The target is a DUF3805 domain-containing protein from Haliea, and the sequence used here may be just one domain of it. The binder is a 119-residue nanobody, numbered sequentially rather than by an antibody scheme.

Target sequence: MNIVETEWWSMALAPEWWADVEEDGTVLVADEDDVGCLEMTTLHKTDGDLGQAELRQIAAAESPAASGWQAVTCGDFAGWSTRFIEEDAAVREWYLAAQGLLLFVSYSCDSDNRGMDDAAVDALLDTLALSEAAPG

Starting nanobody: QVQLVESGGGLVQAGGSLRLSCAASGSISDNTVMGWYRQAPGKQRELVAAISSGGRTNYADSVKGRFTISRDNAKNTVYLQMNSLKPGDTAVYYCNLFQREGNAFDIYWGQGTQVTVSS

Predicted starting complex, target first:
């Protein structure tokens, strides 16, 4: 079992999944079969915690999706998720918060592969855990 | 730090128009999202419209076709043109700015401006 570890959080990967942490801190996650890709971007609020109401407002302003938002819990994080089709891609988005962190997660795959990774991605995200160095 | 100043609110008859302005000052990044939210008494604050520095817009369904958001990036000012106003549009309207710099972000709110639509 592989662990992706960042300054702020960790996540467990199933054996066939891999991750690449880019220089800017963006995390790319995919399996060996190359069905789709999960992109994870972490931002930290410079002052204070990020509340669920404020998070919902960020999602409403930033996401191209107009509706379909559901409250979700992903390990230590909680927030809002939605899904939509954009051009030929099937997309799932999450806007998640824990303390002062904003974790934006986007999964995309070819629309013909829609849903194939859903259970695996849900399982990965459910292992999200804050590090002790999480922002104040 | 950023300060947001709203103006343009007031009393208007149903069917009328108002134009709200929000000027942002301070340390403003090149990559921002500015928007308008509103809150009527006893209700939750809701998104009305948002616009990115690149011009991408997002509107609440209840205002589509009646309200238009725009921005002047040189003045860091966002505008909301509100046409065909209804009594249900009565609320305090708040300007909001979300900005990102590297892996950090900030959220700022204005003090709000009252819009009252009489029947």
């Amino acid at each position: 079992m592989n662990i992706v570890e960042t300054e702020w959080w960790s996540m467990a990967l199933a054996p066939e999944w891999w991750a690449d942490v880019e220089e800017d801190g963006t995390v790319l996650v995919a399996d060996e079969d190359d069905v789709g890709c999960l992109e994870m971007t972490t931002l930290h609020k410079t002052d204070g915690d990020l509340g669920q109401a404020e998070l919902r407002q960020i999602a409403a302003a930033e996401s191209p999706a107009a509706s379909g938002w559901q409250a979700v819990t992903c390990g230590d994080f909680a927030g809002w998720s939605t899904r939509f089709i954009e051009e030929d891609a099937a997309v799932r988005e999450w806007y998640l918060a824990a303390q002062g962190l904003l974790l934006f997660v986007s999964y995309s795959c070819d629309s013909d592969n829609r849903g194939m990774d859903d259970a695996a991605v849900d399982a990965l995200l459910d292992t999200l855990a804050l590090s002790e160095a999480a922002p104040g | 730090q950023v300060q947001l100043v709203e103006s343009g609110g007031g009393l208007v008859q149903a069917g009328g128009s108002l134009r709200l302005s929000c000027a942002a000052s301070g340390s403003i990044s090149d990559n921002t999202v500015m928007g308008w939210y509103r809150q009527a008494p006893g209700k939750q604050r809701e998104l009305v419209a948002a616009i990115s520095s690149g011009g991408r817009t997002n509107y609440a369904d209840s205002v589509k076709g009646r309200f238009t958001i725009s921005r002047d990036n040189a003045k860091n000012t966002v505008y909301l043109q509100m046409n065909s106003l209804k009594p249900g549009d009565t609320a305090v309207y708040y300007c909001n700015l979300f900005q990102r710099e590297g892996n950090a972000f900030d959220i700022y709110w204005g003090q709000g401006t009252q819009v009252t639509v009489s029947s």

The site combined a target helix, running through Glu54, Gln57, Ile58 and Ala61, with a strand and loop from Leu43 to Thr46. At the start, the nanobody's framework and CDR2 lay against the helix, while CDR3 touched both the helix and the strand. All structures and binding outcomes were computed, not measured.

## Variant 1: N103Y

In the N103Y variant, predicted recognition of the target was poorer. The CDR3 tyrosine kept asparagine's backbone pairing with target His44 and added a hydrogen bond to the target's Asp24 backbone. However, binder Leu47, Ala50 and Arg56 lost contacts with target residues 60 to 62, suggesting that the ring fitted at the helix's expense. The starting design remained the current lead.

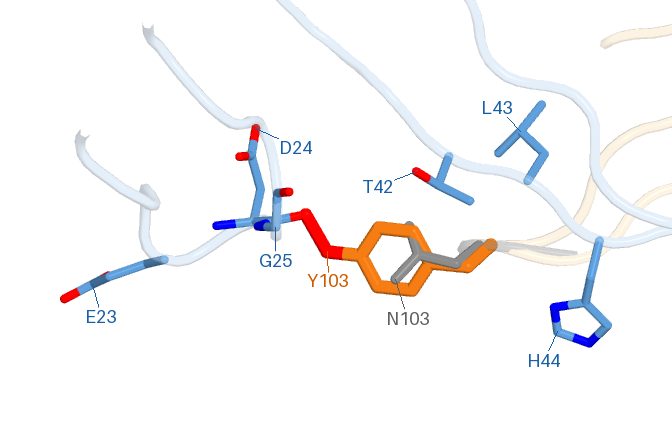
N103Y near target Asp24, Leu43 and His44, with the old side chain in gray, the new one in orange and target residues in blue. The close-ups each come from a single predicted structure, whose polar contacts are dashed; the text follows the consensus of the predictions, so the two can differ.

## Variant 2: N58V

N58V was predicted to make the nanobody a looser binder than the current lead. In CDR2, Asn58 had hydrogen-bonded to the backbone of target Ala60. Valine, with no polar group to offer, touched target Pro64 instead, and binder Ala50 and Arg56 also lost contacts. The edit was dropped.

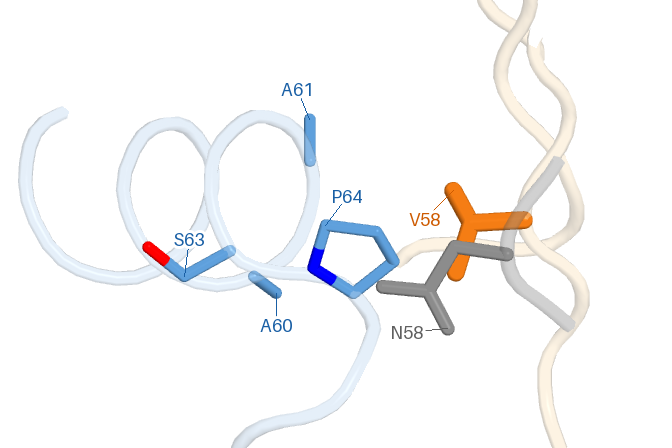
N58V beside target Ala60 and Pro64.

## Variant 3: R100F

With R100F, the modelled complex seemed more tightly bound, and this became the current lead. Both CDR3 side chains rested on target Leu43, but an uncharged ring probably suited that hydrophobic partner better. Elsewhere, binder Asn58 gained a hydrogen bond to the target's Ser63 backbone, while binder Phe98 left target Glu62.

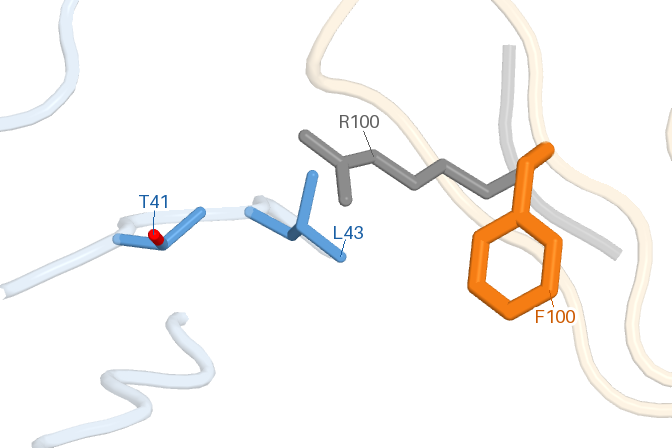
R100F beside target Thr41 and Leu43.

## Variant 4: F98N

The F98N variant was predicted to recognize the target less well and was set aside. CDR3's Phe98 had leaned on target Ile58, whereas asparagine only grazed Ile58 and Glu62. Binder Phe100 picked up target Glu62, but this apparently did not replace the lost hydrophobic cover.

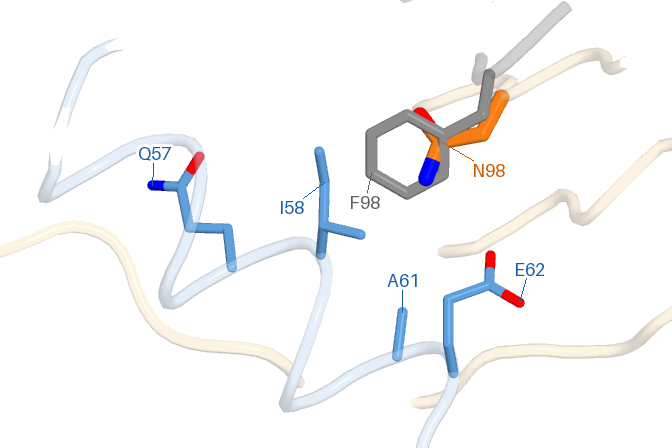
F98N facing target Ile58 and Glu62.

## Variant 5: A104Y and I107E

Together, A104Y and I107E were predicted to give a tighter binder, which became the current lead. In CDR3, Tyr104 extended alanine's contact with target His44 to Thr46. Ile107 had touched target Lys45 and Glu54, and glutamate formed a salt bridge with the lysine despite the like charge nearby.

The pose also shifted. Binder Val33 met target Gln57, Ala61 and Glu62, while binder Tyr37, Leu47 and Asn58 each lost a helix contact. This variant could not apportion the gain between its edits.

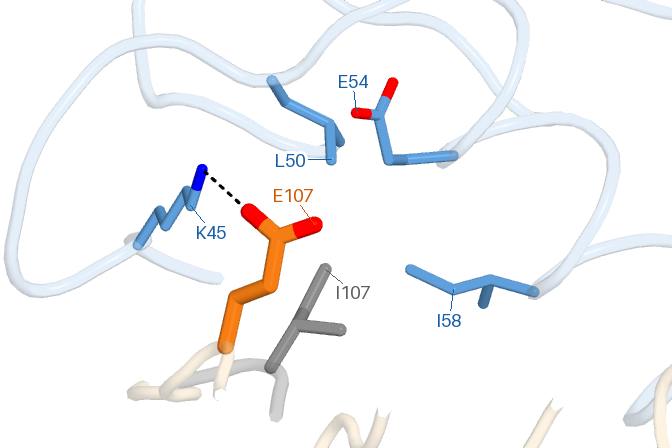
I107E near target Lys45 and Glu54.

## Variant 6: N58K

With N58K, the complex was predicted to be far more loosely bound, and the edit was dropped. Binder Asn58 had sat against target Ala60, but with lysine no reliable pose emerged, leaving no contacts to compare. As valine had also fared worse, this position may need a compact polar side chain.

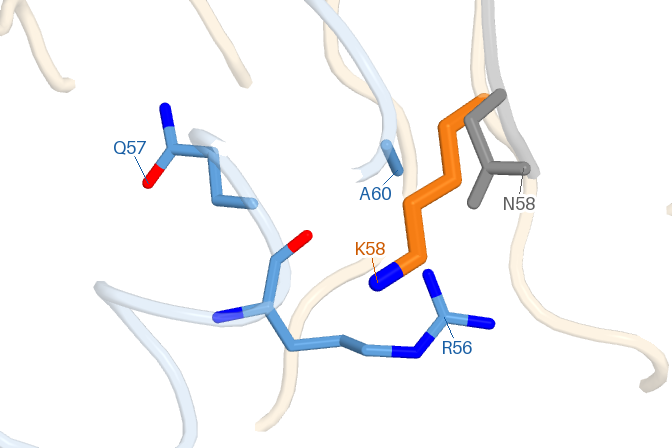
The N58K variant laid onto the earlier design's pose, near target Arg56, Gln57 and Ala60.

## Variant 7: S52F

Predicted recognition was much poorer in the S52F variant, which was discarded. Phenylalanine touched target Ala61, as the CDR2 serine had, but binder Val33 lost target Glu62 and binder Arg56 lost target Ser63. The ring was probably too bulky for so close an approach to the helix.

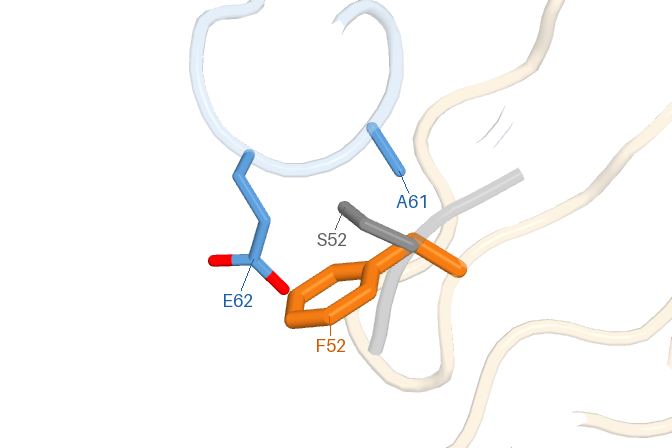
S52F beside target Ala61 and Glu62.

## Variant 8: S52T

S52T was expected to loosen binding relative to the current lead and was not kept. Threonine retained the contact with target Ala61, yet binder Val33 and Arg56 again drew back from target Glu62 and Ser63. Even an extra methyl seemed unwelcome, though less so than a ring.

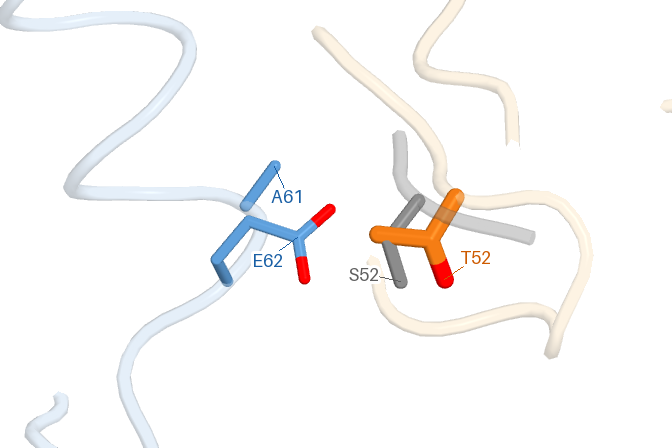
S52T beside target Ala61 and Glu62.

## Variant 9: N103Y

With N103Y, now added to a design carrying R100F, A104Y and I107E, the modelled complex seemed more tightly bound. Tyrosine again preserved the backbone pairing with target His44 and hydrogen-bonded to the target's Asp24 backbone. This time it also lay against target Thr41 and Leu43, with no losses elsewhere. The altered CDR3 and shifted pose may have made room for it. This became the current lead.

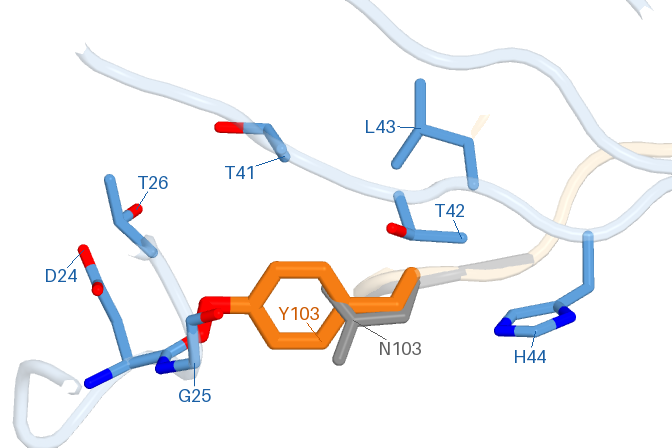
N103Y among target Asp24, Thr41, Leu43 and His44.

## Variant 10: T57I and E107L

In the variant combining T57I and E107L, predicted recognition was far poorer, and neither edit was kept. CDR2 position 57 had no stable target contact before or after. Leu107 touched target Glu54 but gave up glutamate's salt bridge with target Lys45, and binder Val33, Ser52 and Arg56 each lost a contact. The missing charge pair was a plausible cause, though the edits were not separated here.

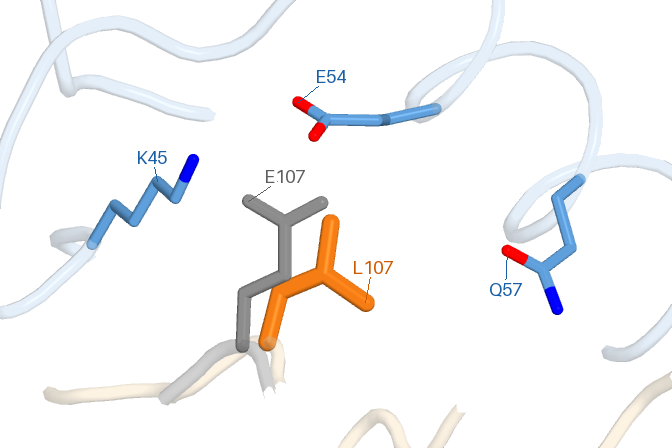
E107L near target Lys45 and Glu54.

## Variant 11: V33I and E107L

V33I with E107L was predicted to make a looser binder than the current lead, so both were dropped. In CDR1, isoleucine kept valine's contacts with target Ala61 and Glu62 but traded Gln57 for Ile58. Leu107 touched target Lys45 and Glu54 with no salt bridge, and binder Tyr103 lost target Thr41.

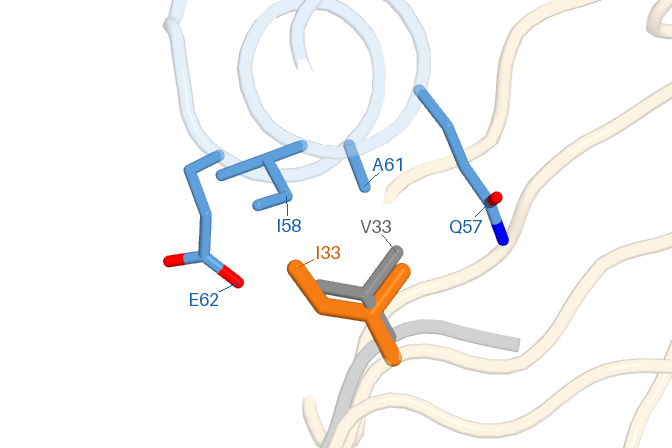
V33I facing target Gln57, Ile58, Ala61 and Glu62.

## Variant 12: A50W and R56M

With A50W and R56M, both in CDR2, the computed complex seemed much more loosely bound, and the pair was discarded. Tryptophan extended alanine's contact with target Gln57 to Ala60 and Ala61. Methionine kept only target Pro64, losing arginine's contacts with Ala61 and Ser63, including a hydrogen bond. Binder Val33, Ser52 and Asn58 also lost helix contacts, possibly because the tryptophan wedged the surfaces apart.

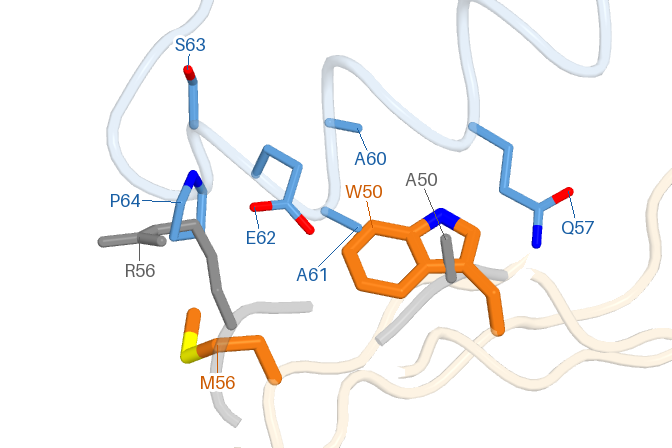
A50W and R56M along target Gln57, Ala60, Ala61, Ser63 and Pro64.

## Variant 13: E107L

In the variant carrying E107L alone, predicted recognition was far poorer, so glutamate stayed. Leucine touched target Lys45 and Glu54 but could not form the salt bridge. Binder Arg56 shifted toward target Glu62, and binder Tyr103 lost target Thr41. Pairing with the lysine apparently outweighed any repulsion from Glu54. The milder loss in variant 11 hinted that V33I had partly compensated.

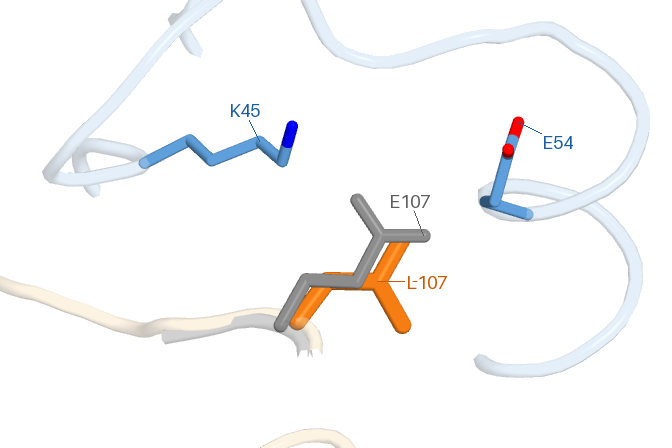
E107L beside target Lys45 and Glu54.

## Variant 14: I28V

I28V was predicted to leave the binder neither tighter nor looser. Neither CDR1 side chain made lasting contact with the target, which probably explained the indifference. The current lead was unchanged.

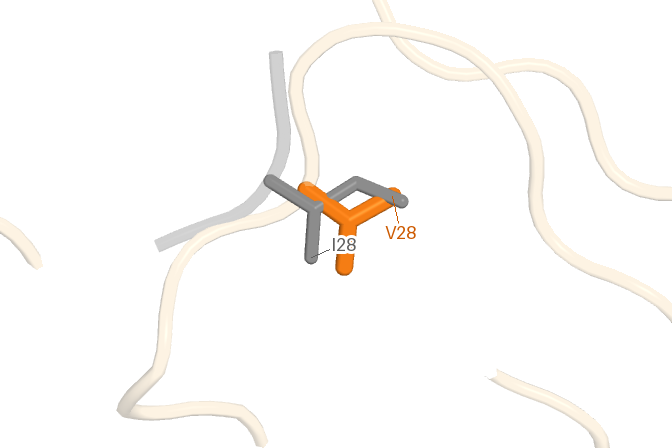
I28V, with no target residue close enough to be drawn.

## Variant 15: E101R

With E101R, the modelled complex seemed about as tightly bound as the current lead, and the edit was not adopted. Although it reversed a charge within CDR3, neither glutamate nor arginine engaged the target consistently.

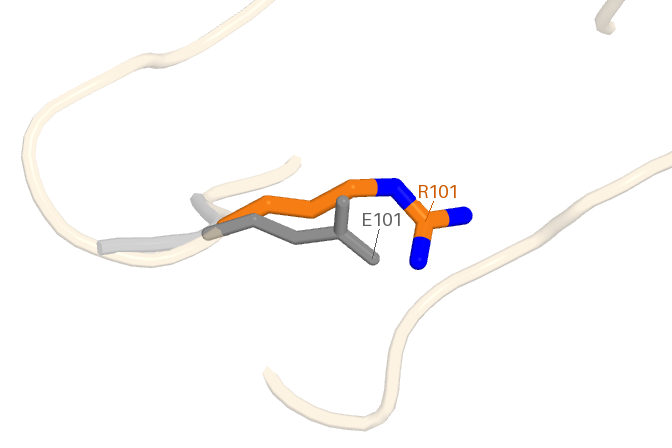
E101R, with no target residue near enough to show.

## Variant 16: R56A

Predicted recognition was essentially intact in the R56A variant, and the current lead stayed in place. Alanine kept target Pro64 but lost arginine's contact with Ala61 and its hydrogen bond to the Ser63 backbone, while binder Val33 lost target Glu62. These contacts therefore seemed dispensable. That made bulk a likelier explanation for the position 52 results, and pointed suspicion at A50W in variant 12.

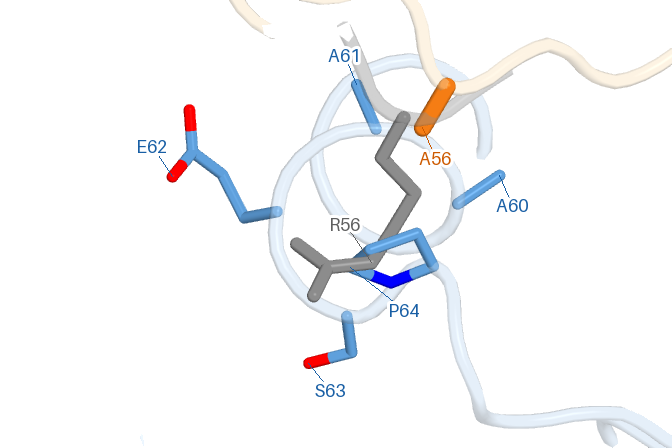
R56A near target Ala61, Ser63 and Pro64.

## Variant 17: F98Y

F98Y was predicted to make a far looser binder and was dropped. Binder Phe98 had nestled among target Leu50, Glu54, Gln57 and Ile58. Tyrosine hydrogen-bonded to Glu54 and kept Ile58, but lost the other two. Binder Val33 also left target Gln57, and binder Tyr103 left target Thr41 and Leu43. Accommodating the hydroxyl probably displaced the ring from a snug, largely hydrophobic seat.

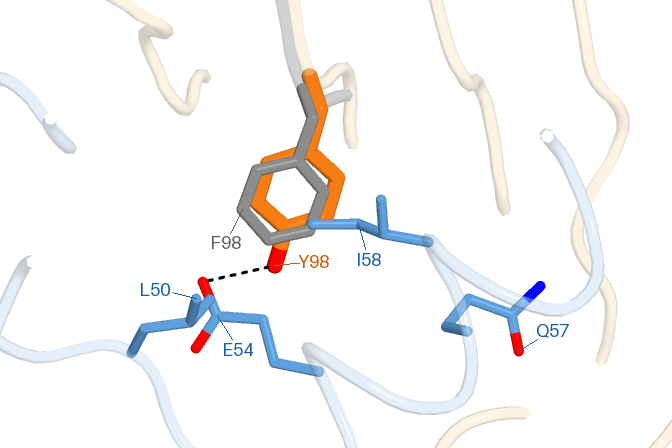
F98Y among target Leu50, Glu54, Gln57 and Ile58.

## Variant 18: T57I

With T57I alone, the modelled complex seemed just as tightly bound, and the edit was not carried forward. Neither side chain held a contact with the target. This supported E107L as the source of the loss in variant 10.

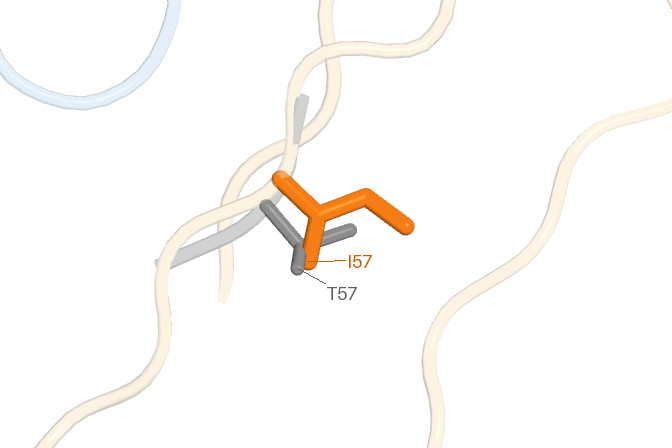
T57I, with no target residue close enough to appear.

## The resulting design

The best design was variant 9, carrying R100F, N103Y, A104Y and I107E, all in CDR3. It was predicted to bind far better than the starting nanobody, with a confidently modelled interface.

Final nanobody: QVQLVESGGGLVQAGGSLRLSCAASGSISDNTVMGWYRQAPGKQRELVAAISSGGRTNYADSVKGRFTISRDNAKNTVYLQMNSLKPGDTAVYYCNLFQFEGYYFDEYWGQGTQVTVSS

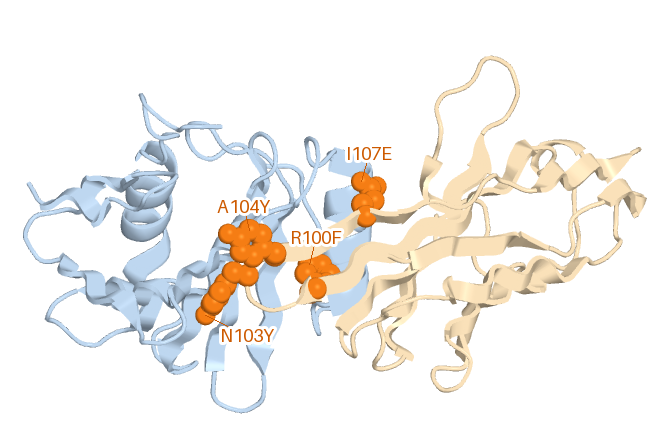
The whole final complex, with the target in pale blue, the binder in pale orange and side chains that differ from the start as orange spheres.

The predictions favored an aromatic CDR3 covering the patch between the target's strand and helix. Phenylalanine suited binder position 98, against target Leu50 and Ile58, and position 100, against target Leu43 and Ile58. Tyr103 reached target Asp24, Thr41 and Leu43, but helped only in the later background. Binder Phe105, never edited, touched target Leu43, Leu50 and Leu102 and paired through its backbone with target His44 and Thr46. Binder Tyr104 lay on those last two residues, though its own contribution was never isolated. Position 107 favored an acidic side chain for target Lys45.

Along the helix, the predictions favored a close fit by small binder side chains: Ser52 hydrogen-bonding to the target's Ala61 backbone, Asn58 beside target Ala60, and probably Ala50 against target Gln57. Binder Tyr37 and Asn96, both untested, also hydrogen-bonded to that glutamine. Binder positions 28, 56, 57 and 101 tolerated the single edits tried. The changes to avoid were added polarity at 98, leucine at 107, valine or lysine at 58, and extra bulk at 52 and possibly 50.